# Designing an antibody Fv against an archaeal glutamate synthase domain

An arginine projects from a helix of the target into a cluster of acidic side chains between the antibody's heavy and light chains. The target is an archaeal protein containing a glutamate synthase alpha subunit C-terminal domain. All structures and binding outcomes here are computer predictions, and none has been measured.

Target sequence: MAVEGRMGDFAGALMTGGTIVCFGEMGEGAGGGMERGTILAFKRPPLLPTFQYSCLYLPSFLPLLLRYLQREGLPVREEHLKGKYERYDGDLACSGKGEILVWREGTC

Starting Fv: VH: QVHLQQSGAELMKPGASVKISCKATGYTDTRFAMEWVKQRPGHGLEWLGEIYPNNGETHYNEKFKGKATFTTDTSSNTAYMQLSSLTSEDSAVYYCSRKSARLGPAYWGQGTSVTVSS VL: DIVMTQATPSIPVTPGESVSISCRSNKSLLLGEFGILLYWFLQRPGQSPRLLIFRATNRASGVPDRFSGSGSGTAFTLRISRVEAADVGIYFCLQDLQLPLTFGAGTKLELK

The two are predicted to dock like this:
Amino acid sequence: MAVEGRMGDFAGALMTGGTIVCFGEMGEGAGGGMERGTILAFKRPPLLPTFQYSCLYLPSFLPLLLRYLQREGLPVREEHLKGKYERYDGDLACSGKGEILVWREGTC
Amino acid sequence: QVHLQQSGAELMKPGASVKISCKATGYTDTRFAMEWVKQRPGHGLEWLGEIYPNNGETHYNEKFKGKATFTTDTSSNTAYMQLSSLTSEDSAVYYCSRKSARLGPAYWGQGTSVTVSS
Amino acid sequence: DIVMTQATPSIPVTPGESVSISCRSNKSLLLGEFGILLYWFLQRPGQSPRLLIFRATNRASGVPDRFSGSGSGTAFTLRISRVEAADVGIYFCLQDLQLPLTFGAGTKLELK
């Protein structure tokens, strides 16, 4: 799933797999109860306290996915493709095997 | 639907430059790329690269970097490709094609023949 | 670069026959949940390419149901049942997973 605009509260809540990509703002509770899967955010969402920062990096799968999304008409910029992403692991109240990736502006 | 109209055939001398146009009419979505494709007998179809009309972003096939240059004029819905320092290897039919959601390069111009003669 | 191989350059056919055209890639064209980024085109003599199949299996608008695409991973097939004279031309596969976009060399369908 990829969304150009904003997402409401509880984006990716209870996710068991797959990928959500959001270019707009996200509401509260992103990833709440999440078992697995990936949420990719280009604007920092309000993070639950059960999501733990892991690292800052460019995930190896991401350039391919982002190029695909760009070619599908989504607002991907070169700074997204070459930039770095903060990884948060959670929901730690569950398995802790889900992830939220947050693009950090100015890292390319 | 989208219609793509390309400029006419070009007969050129080695070392010259040529600029090919591709005008889009009908529904156009500037978020999707205009693709450029070269066709020569024996070489099949080769992707030269693309340009995004909404922001001018370009992606070139490394084999053709420096040979081809893409631009757009959004006010006229026209994309351009300039080929520089022409050689006989540049003799080909050149197509523009417009990407559409899920469909890949779904809309094609009629092609522009470029012939480079000594 | 992803290499697309169409091993058969030409297939002679008689109208009414069924035919299969093969394409292979040196890398999986599956992009997770987003599908298989493999496309089939027909170029009739003197014409531009026309999209037949998108995402490996889906017919483009206006394409007769006697055309079907199949395959997954790295091996793909375009099947044409009840071939008609209008089906002659060159069939290309294209991958759109990774830049640069790359085409197969084409398979020409000819009347016997």

Numbering is sequential along each chain. Binder residues are marked heavy or light.

The arginine is target R71, which starts with salt bridges to heavy E35, heavy E50 and light D96. Beside it, target E72 pairs with heavy K99 and light R55. Light CDR1 covers a hydrophobic patch formed by target L64, L65 and Y68. Each mutant is made from the best design so far and compared with it.

## 1. Heavy E35->W/E57->N

Heavy E35 pairs with target R71. Heavy E57 hydrogen-bonds to target Q70 and lies against the like-charged E78. Predicted affinity decreases sharply, and the mutant is dropped. No reliable pose emerges. A bulky, neutral ring in place of an arginine's charge partner is a plausible cause, though the mutations are not separated.

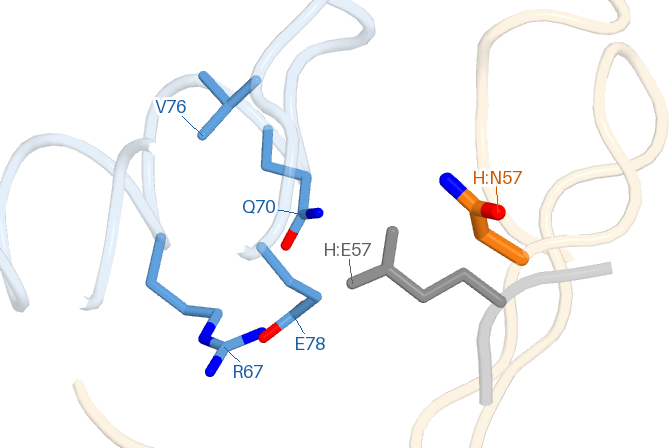
Heavy E57->N near target R67, Q70 and E78, with the old side chain gray, the new one orange and target residues blue. Only one of the repeated predictions is pictured each time, with dashes for its possible hydrogen bonds; a bond that most other predictions lack is treated as absent in the text.

## 2. Heavy R102->Y, light L97->F

Heavy R102 hydrogen-bonds to target E72 through its backbone, while light L97 only grazes target L64. The pair is predicted to be very damaging and is discarded. The model cannot place this mutant with confidence. Neither old side chain makes much contact, so the contacts do not explain the loss.

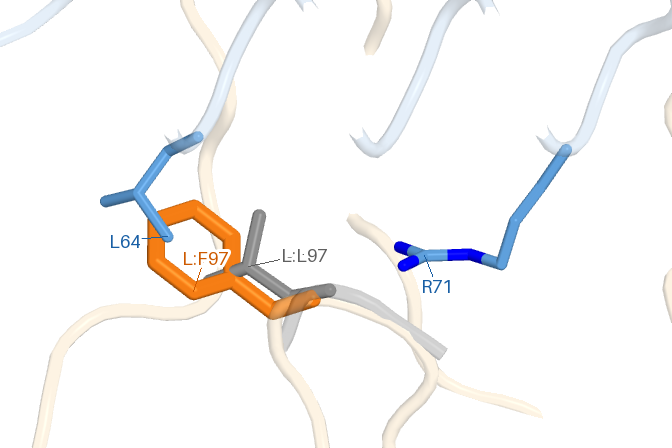
Light L97->F with target L64 and R71.

## 3. Light L99->F

Light L99, in CDR3, rests against target R67. The mutation is predicted to be tolerated, with no real gain, so leucine stays. Phenylalanine packs against target R71 instead, apparently trading one arginine contact for another of similar value.

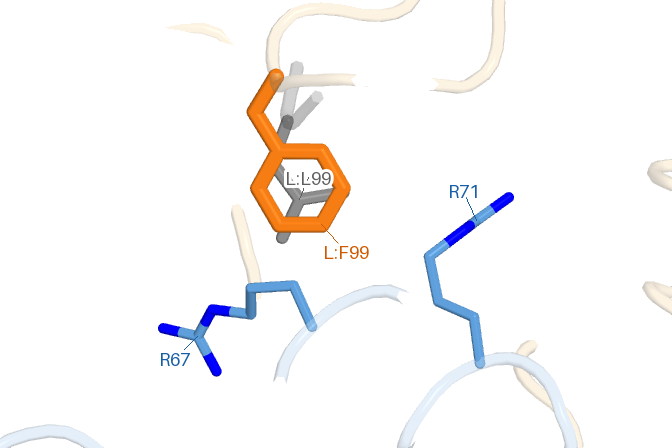
Light L99->F with target R67 and R71.

## 4. Heavy F32->L

Heavy F32, in CDR1, lies against target E72 and G73 at the end of the helix. The mutation is expected to enhance affinity and is carried forward. Leucine keeps only the E72 contact, while across the interface light E33 gains a hydrogen bond to target T19. The smaller side chain may let the Fv settle more comfortably.

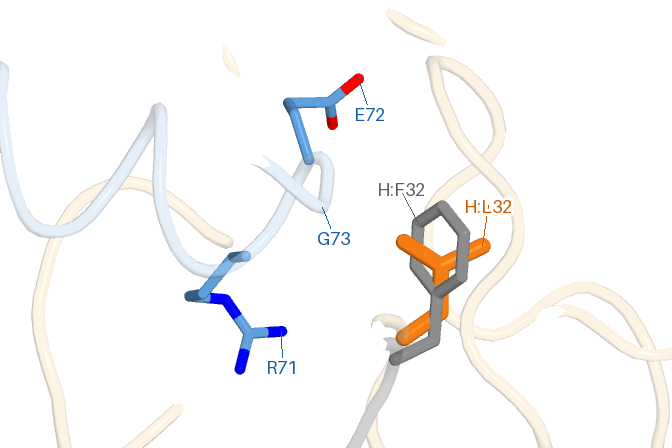
Heavy F32->L with target R71, E72 and G73.

## 5. Light L31->V

Light L31 touches all of the hydrophobic patch: target L64, L65 and Y68. Shortening it is computed to be strongly unfavorable, and leucine is retained. There is no dependable pose to inspect, but valine is probably too short to span these three side chains.

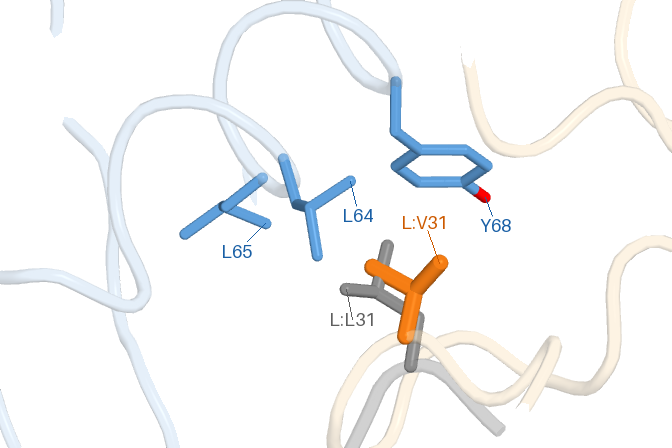
Light L31->V with target L64, L65 and Y68.

## 6. Light L31->E

The same leucine, lying on target L64, L65 and Y68, now becomes an acid. Predicted affinity decreases steeply, and the mutation is rejected. Again the model finds no convincing pose. Glutamate has the length, but burying its charge against a nonpolar surface is likely costly.

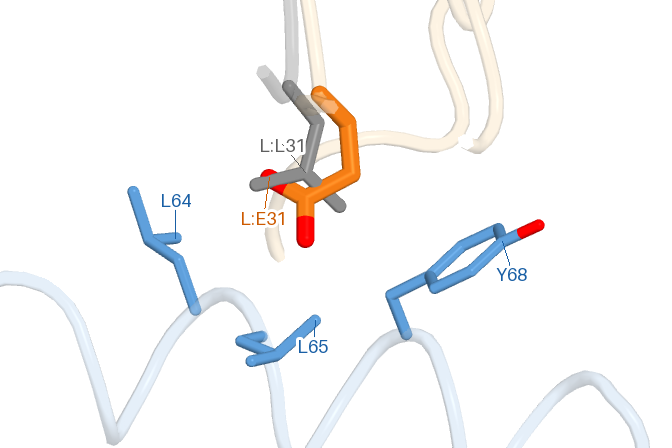
Light L31->E, laid onto the earlier design's pose, with target L64, L65 and Y68.

## 7. Heavy L32->Y/K99->Q

Heavy L32 contacts target E72. Heavy K99, in CDR3, forms a salt bridge with E72, lies along target R71 and hydrogen-bonds to its backbone. Predicted affinity is essentially unchanged, and neither mutation is adopted.

Tyrosine contacts target E72 and G73 and hydrogen-bonds to the E72 backbone, while glutamine only brushes R71. Heavy E57 also gains a salt bridge to target R67. The gains and losses may cancel.

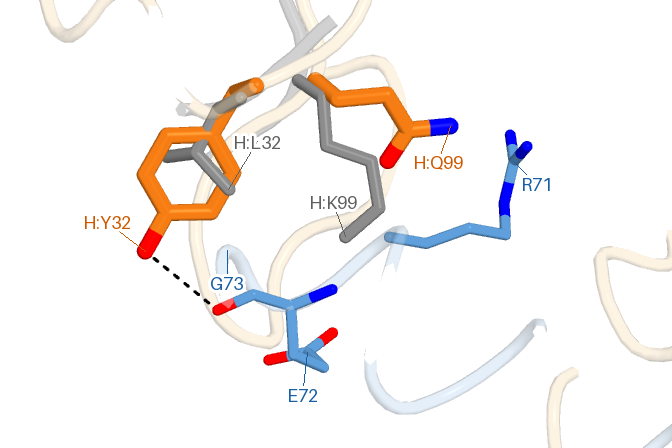
Heavy L32->Y/K99->Q with target R71, E72 and G73.

## 8. Light K27->Y/L99->V

Light K27 has only a glancing contact with target L64, and light L99 rests on target R67. Together the mutations are expected to reduce affinity greatly, so both are dropped. The pose is too uncertain to interpret. Since phenylalanine is tolerated at light 99, valine may be too small, but the new tyrosine could equally be responsible.

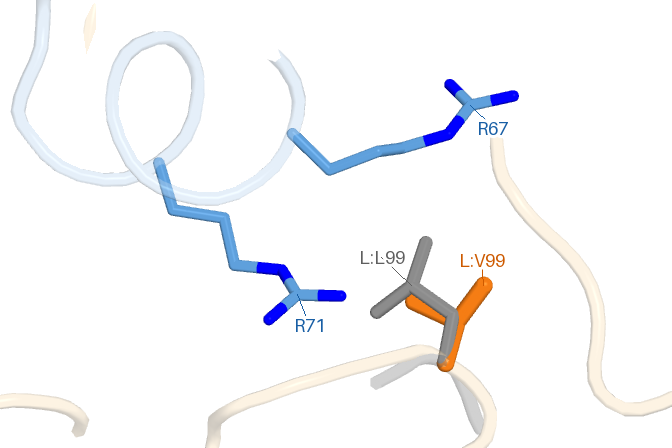
Light L99->V with target R67 and R71.

## 9. Light F34->W/D96->S

Light F34 lies on target L65 and Y68, and light D96 is one of the acids around target R71. This mutant is predicted to be advantageous and becomes the best design so far.

Tryptophan keeps both contacts and also reaches target T19, while serine hardly meets R71. Light R55 loses its bonds to target Y68 and E72, and heavy R102 loses its backbone bond to E72. Broader packing may outweigh these losses, or R71 may be adequately served by two acids. Neither mutation can be credited alone.

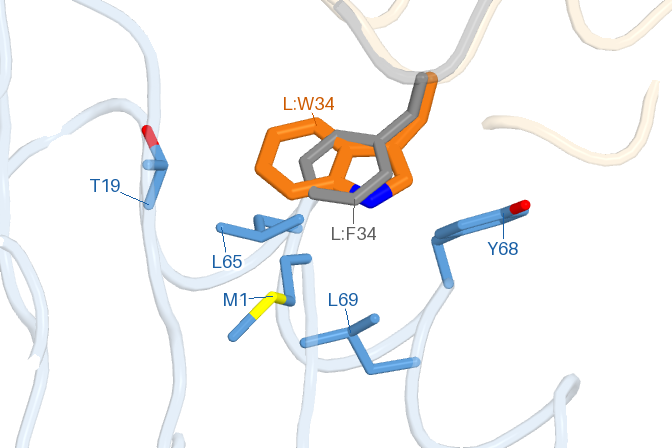
Light F34->W with target M1, T19, L65, Y68 and L69.

## 10. Heavy A33->P/P105->T

Neither heavy A33, in CDR1, nor heavy P105, in CDR3, touches the target consistently. Predicted affinity increases, and both mutations are carried forward.

The new proline and heavy Y52 now pack against target R71, while the threonine makes no steady contact. Target E72 gives up its salt bridge to heavy K99 for hydrogen bonds to heavy S100 and the backbone of heavy A101. Closer enclosure of R71 and a reshaped CDR3 could both contribute.

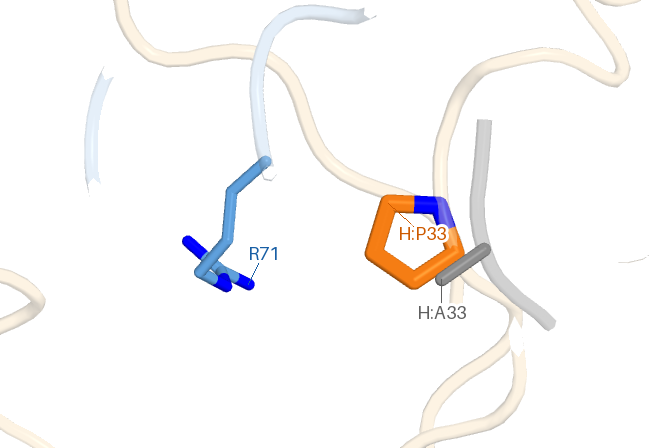
Heavy A33->P with target R71.

## 11. Heavy E35->Q/E50->S

Both heavy glutamates form salt bridges with target R71, and heavy E50 also packs against it. Replacing them is computed to be highly unfavorable, so they stay.

Neither new residue holds a contact, and the pose shifts. Light L101 comes away from target R71, light L31 from target L64, and heavy R102 loses its packing on target E72. With light D96 already gone, the arginine has none of its acidic partners left, which probably unseats the Fv.

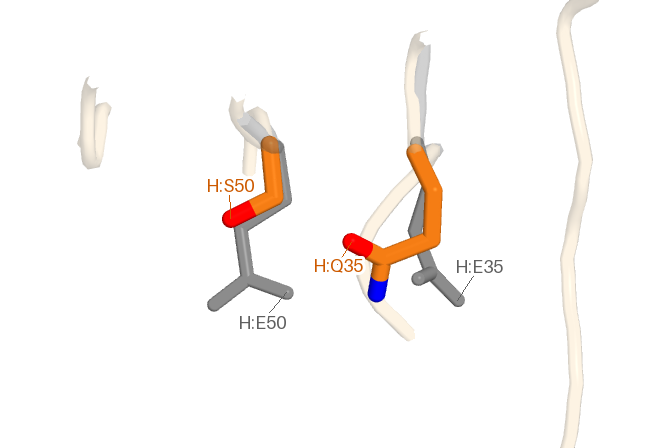
Heavy E35->Q/E50->S, with the old binder laid onto the new pose and no target residue close enough to draw.

## 12. Light L37->Y/L97->F

Light L37 contacts target Y68, and light L97 by now packs against target L64. The mutant is expected to reduce affinity and is set aside. Both rings keep the leucines' partners and add none. Crowding is possible, but the contacts show no clear cause.

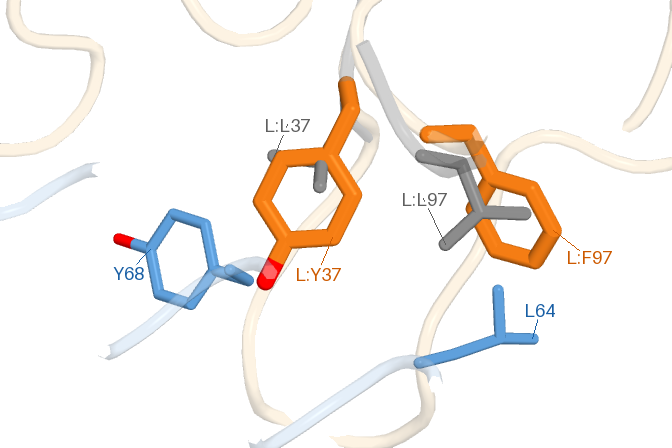
Light L37->Y/L97->F with target L64 and Y68.

## 13. Heavy L32->F/E35->D

Heavy L32, against target E72, returns to phenylalanine, and heavy E35, paired with target R71, is shortened by one carbon. Predicted affinity decreases, and the best design so far stands.

Aspartate keeps the salt bridge, and phenylalanine regains target G73. Target E72 pairs with heavy K99 again but loses its hydrogen bonds to heavy S100 and A101 and its packing against heavy R102. The ring may disturb CDR3, consistent with mutant 4 favoring leucine, though the shorter acid may also matter.

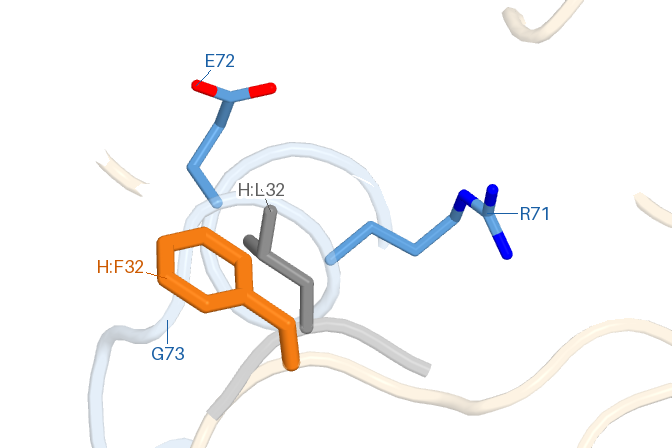
Heavy L32->F with target R71, E72 and G73.

## 14. Light E33->L/L97->V

Light E33 lies against target G18 and T19, hydrogen-bonding to both the backbone and side chain of T19. Light L97 contacts target L64. The combination is predicted to be damaging and is not kept. The new leucine only skims G18, and valine scarcely reaches L64. Lost hydrogen bonds and thinner packing are both likely costs.

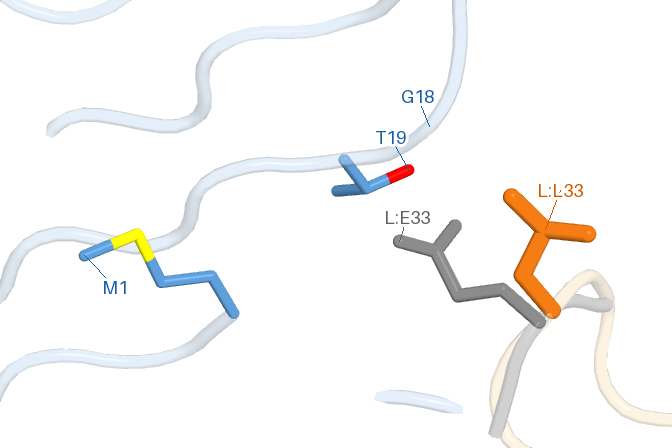
Light E33->L with target M1, G18 and T19.

## 15. Heavy Y52->W, light L31->I

Heavy Y52 lies against target Q70 and R71, and light L31 spans target L64, L65 and Y68. The mutant is computed to be unfavorable and is dropped.

Tryptophan keeps both contacts, but isoleucine misses Y68. Heavy H59 and R102 lose packing, and heavy K99 sits near the like-charged target R71. Alongside the valine and glutamate results, this suggests that light 31 needs leucine's shape as well as its hydrophobicity, although tryptophan may share the blame.

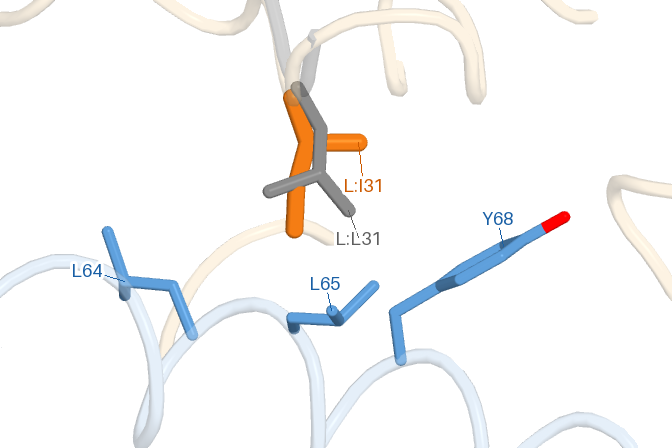
Light L31->I with target L64, L65 and Y68.

## 16. Heavy E57->Q, light W34->F

Heavy E57 pairs with target R67 and hydrogen-bonds to target Q70, but sits near the acidic target E78. Light W34 currently covers target L65 and Y68. The mutations are predicted to be tolerated without benefit and are not adopted.

Phenylalanine keeps both contacts, so tryptophan appears dispensable in this combination. Glutamine loses the R67 and Q70 bonds and rests against E78, which gains a hydrogen bond from heavy H59. Relief of repulsion may offset the lost bonds.

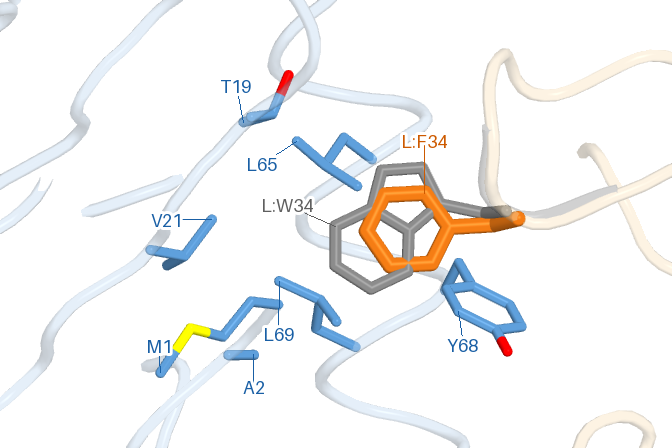
Light W34->F with target T19, L65, Y68 and L69.

## 17. Heavy L32->Y, light W34->F

Heavy L32 contacts target E72, and light W34 lies on target L65 and Y68. Predicted affinity decreases substantially, so both residues stay.

Phenylalanine keeps its partners and adds target T19. Tyrosine hydrogen-bonds to the E72 backbone, but E72 again exchanges its contacts with heavy S100, A101 and R102 for heavy K99. Each mutation was tolerated in another combination. A ring at heavy 32 may clash with the CDR3 arrangement that arose in mutant 10, after tyrosine was first tried.

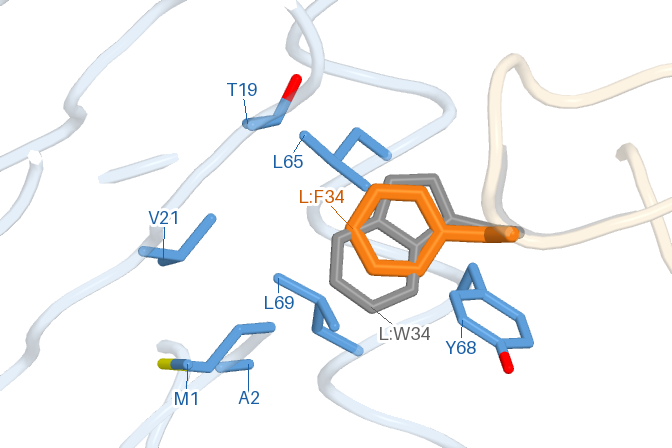
Light W34->F with target M1, T19, L65 and Y68.

## The resulting design

Mutant 10 is the best overall, carrying heavy F32->L/A33->P/P105->T and light F34->W/D96->S. Its predicted affinity is far higher than that of the starting design, and its interface is modelled with confidence.

Final Fv: VH: QVHLQQSGAELMKPGASVKISCKATGYTDTRLPMEWVKQRPGHGLEWLGEIYPNNGETHYNEKFKGKATFTTDTSSNTAYMQLSSLTSEDSAVYYCSRKSARLGTAYWGQGTSVTVSS VL: DIVMTQATPSIPVTPGESVSISCRSNKSLLLGEWGILLYWFLQRPGQSPRLLIFRATNRASGVPDRFSGSGSGTAFTLRISRVEAADVGIYFCLQSLQLPLTFGAGTKLELK

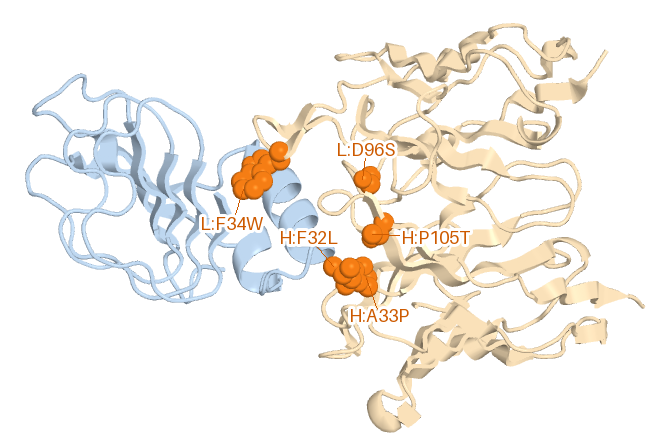
The final complex, with the target pale blue, the binder pale orange and side chains that differ from the start as orange spheres.

## What this target wants from a binder

The predictions favor holding target R71 with glutamates at heavy 35 and 50, surrounded by heavy P33, heavy Y52 and light L101. The third acid, at light 96, appears expendable. For target E72, they favor hydrogen bonds from heavy CDR3 residues 100 to 102, with leucine at heavy 32.

On the patch of target L64, L65 and Y68, the favored residues are leucine at light 31, an aromatic at light 34, and leucines at light 37 and 97. Light E33 supplies hydrogen bonds to target T19. Heavy 57 and light 99, near target R67, allow some variation.

The predictions argue against stripping the acids from target R71, or putting a charged or beta-branched residue at light 31. With less certainty, because the mutations came in pairs, they also disfavor a nonpolar residue at light 33, rings at light 37 and 97, and a ring at heavy 32 once CDR3 is hydrogen-bonded to target E72 through heavy S100 and A101.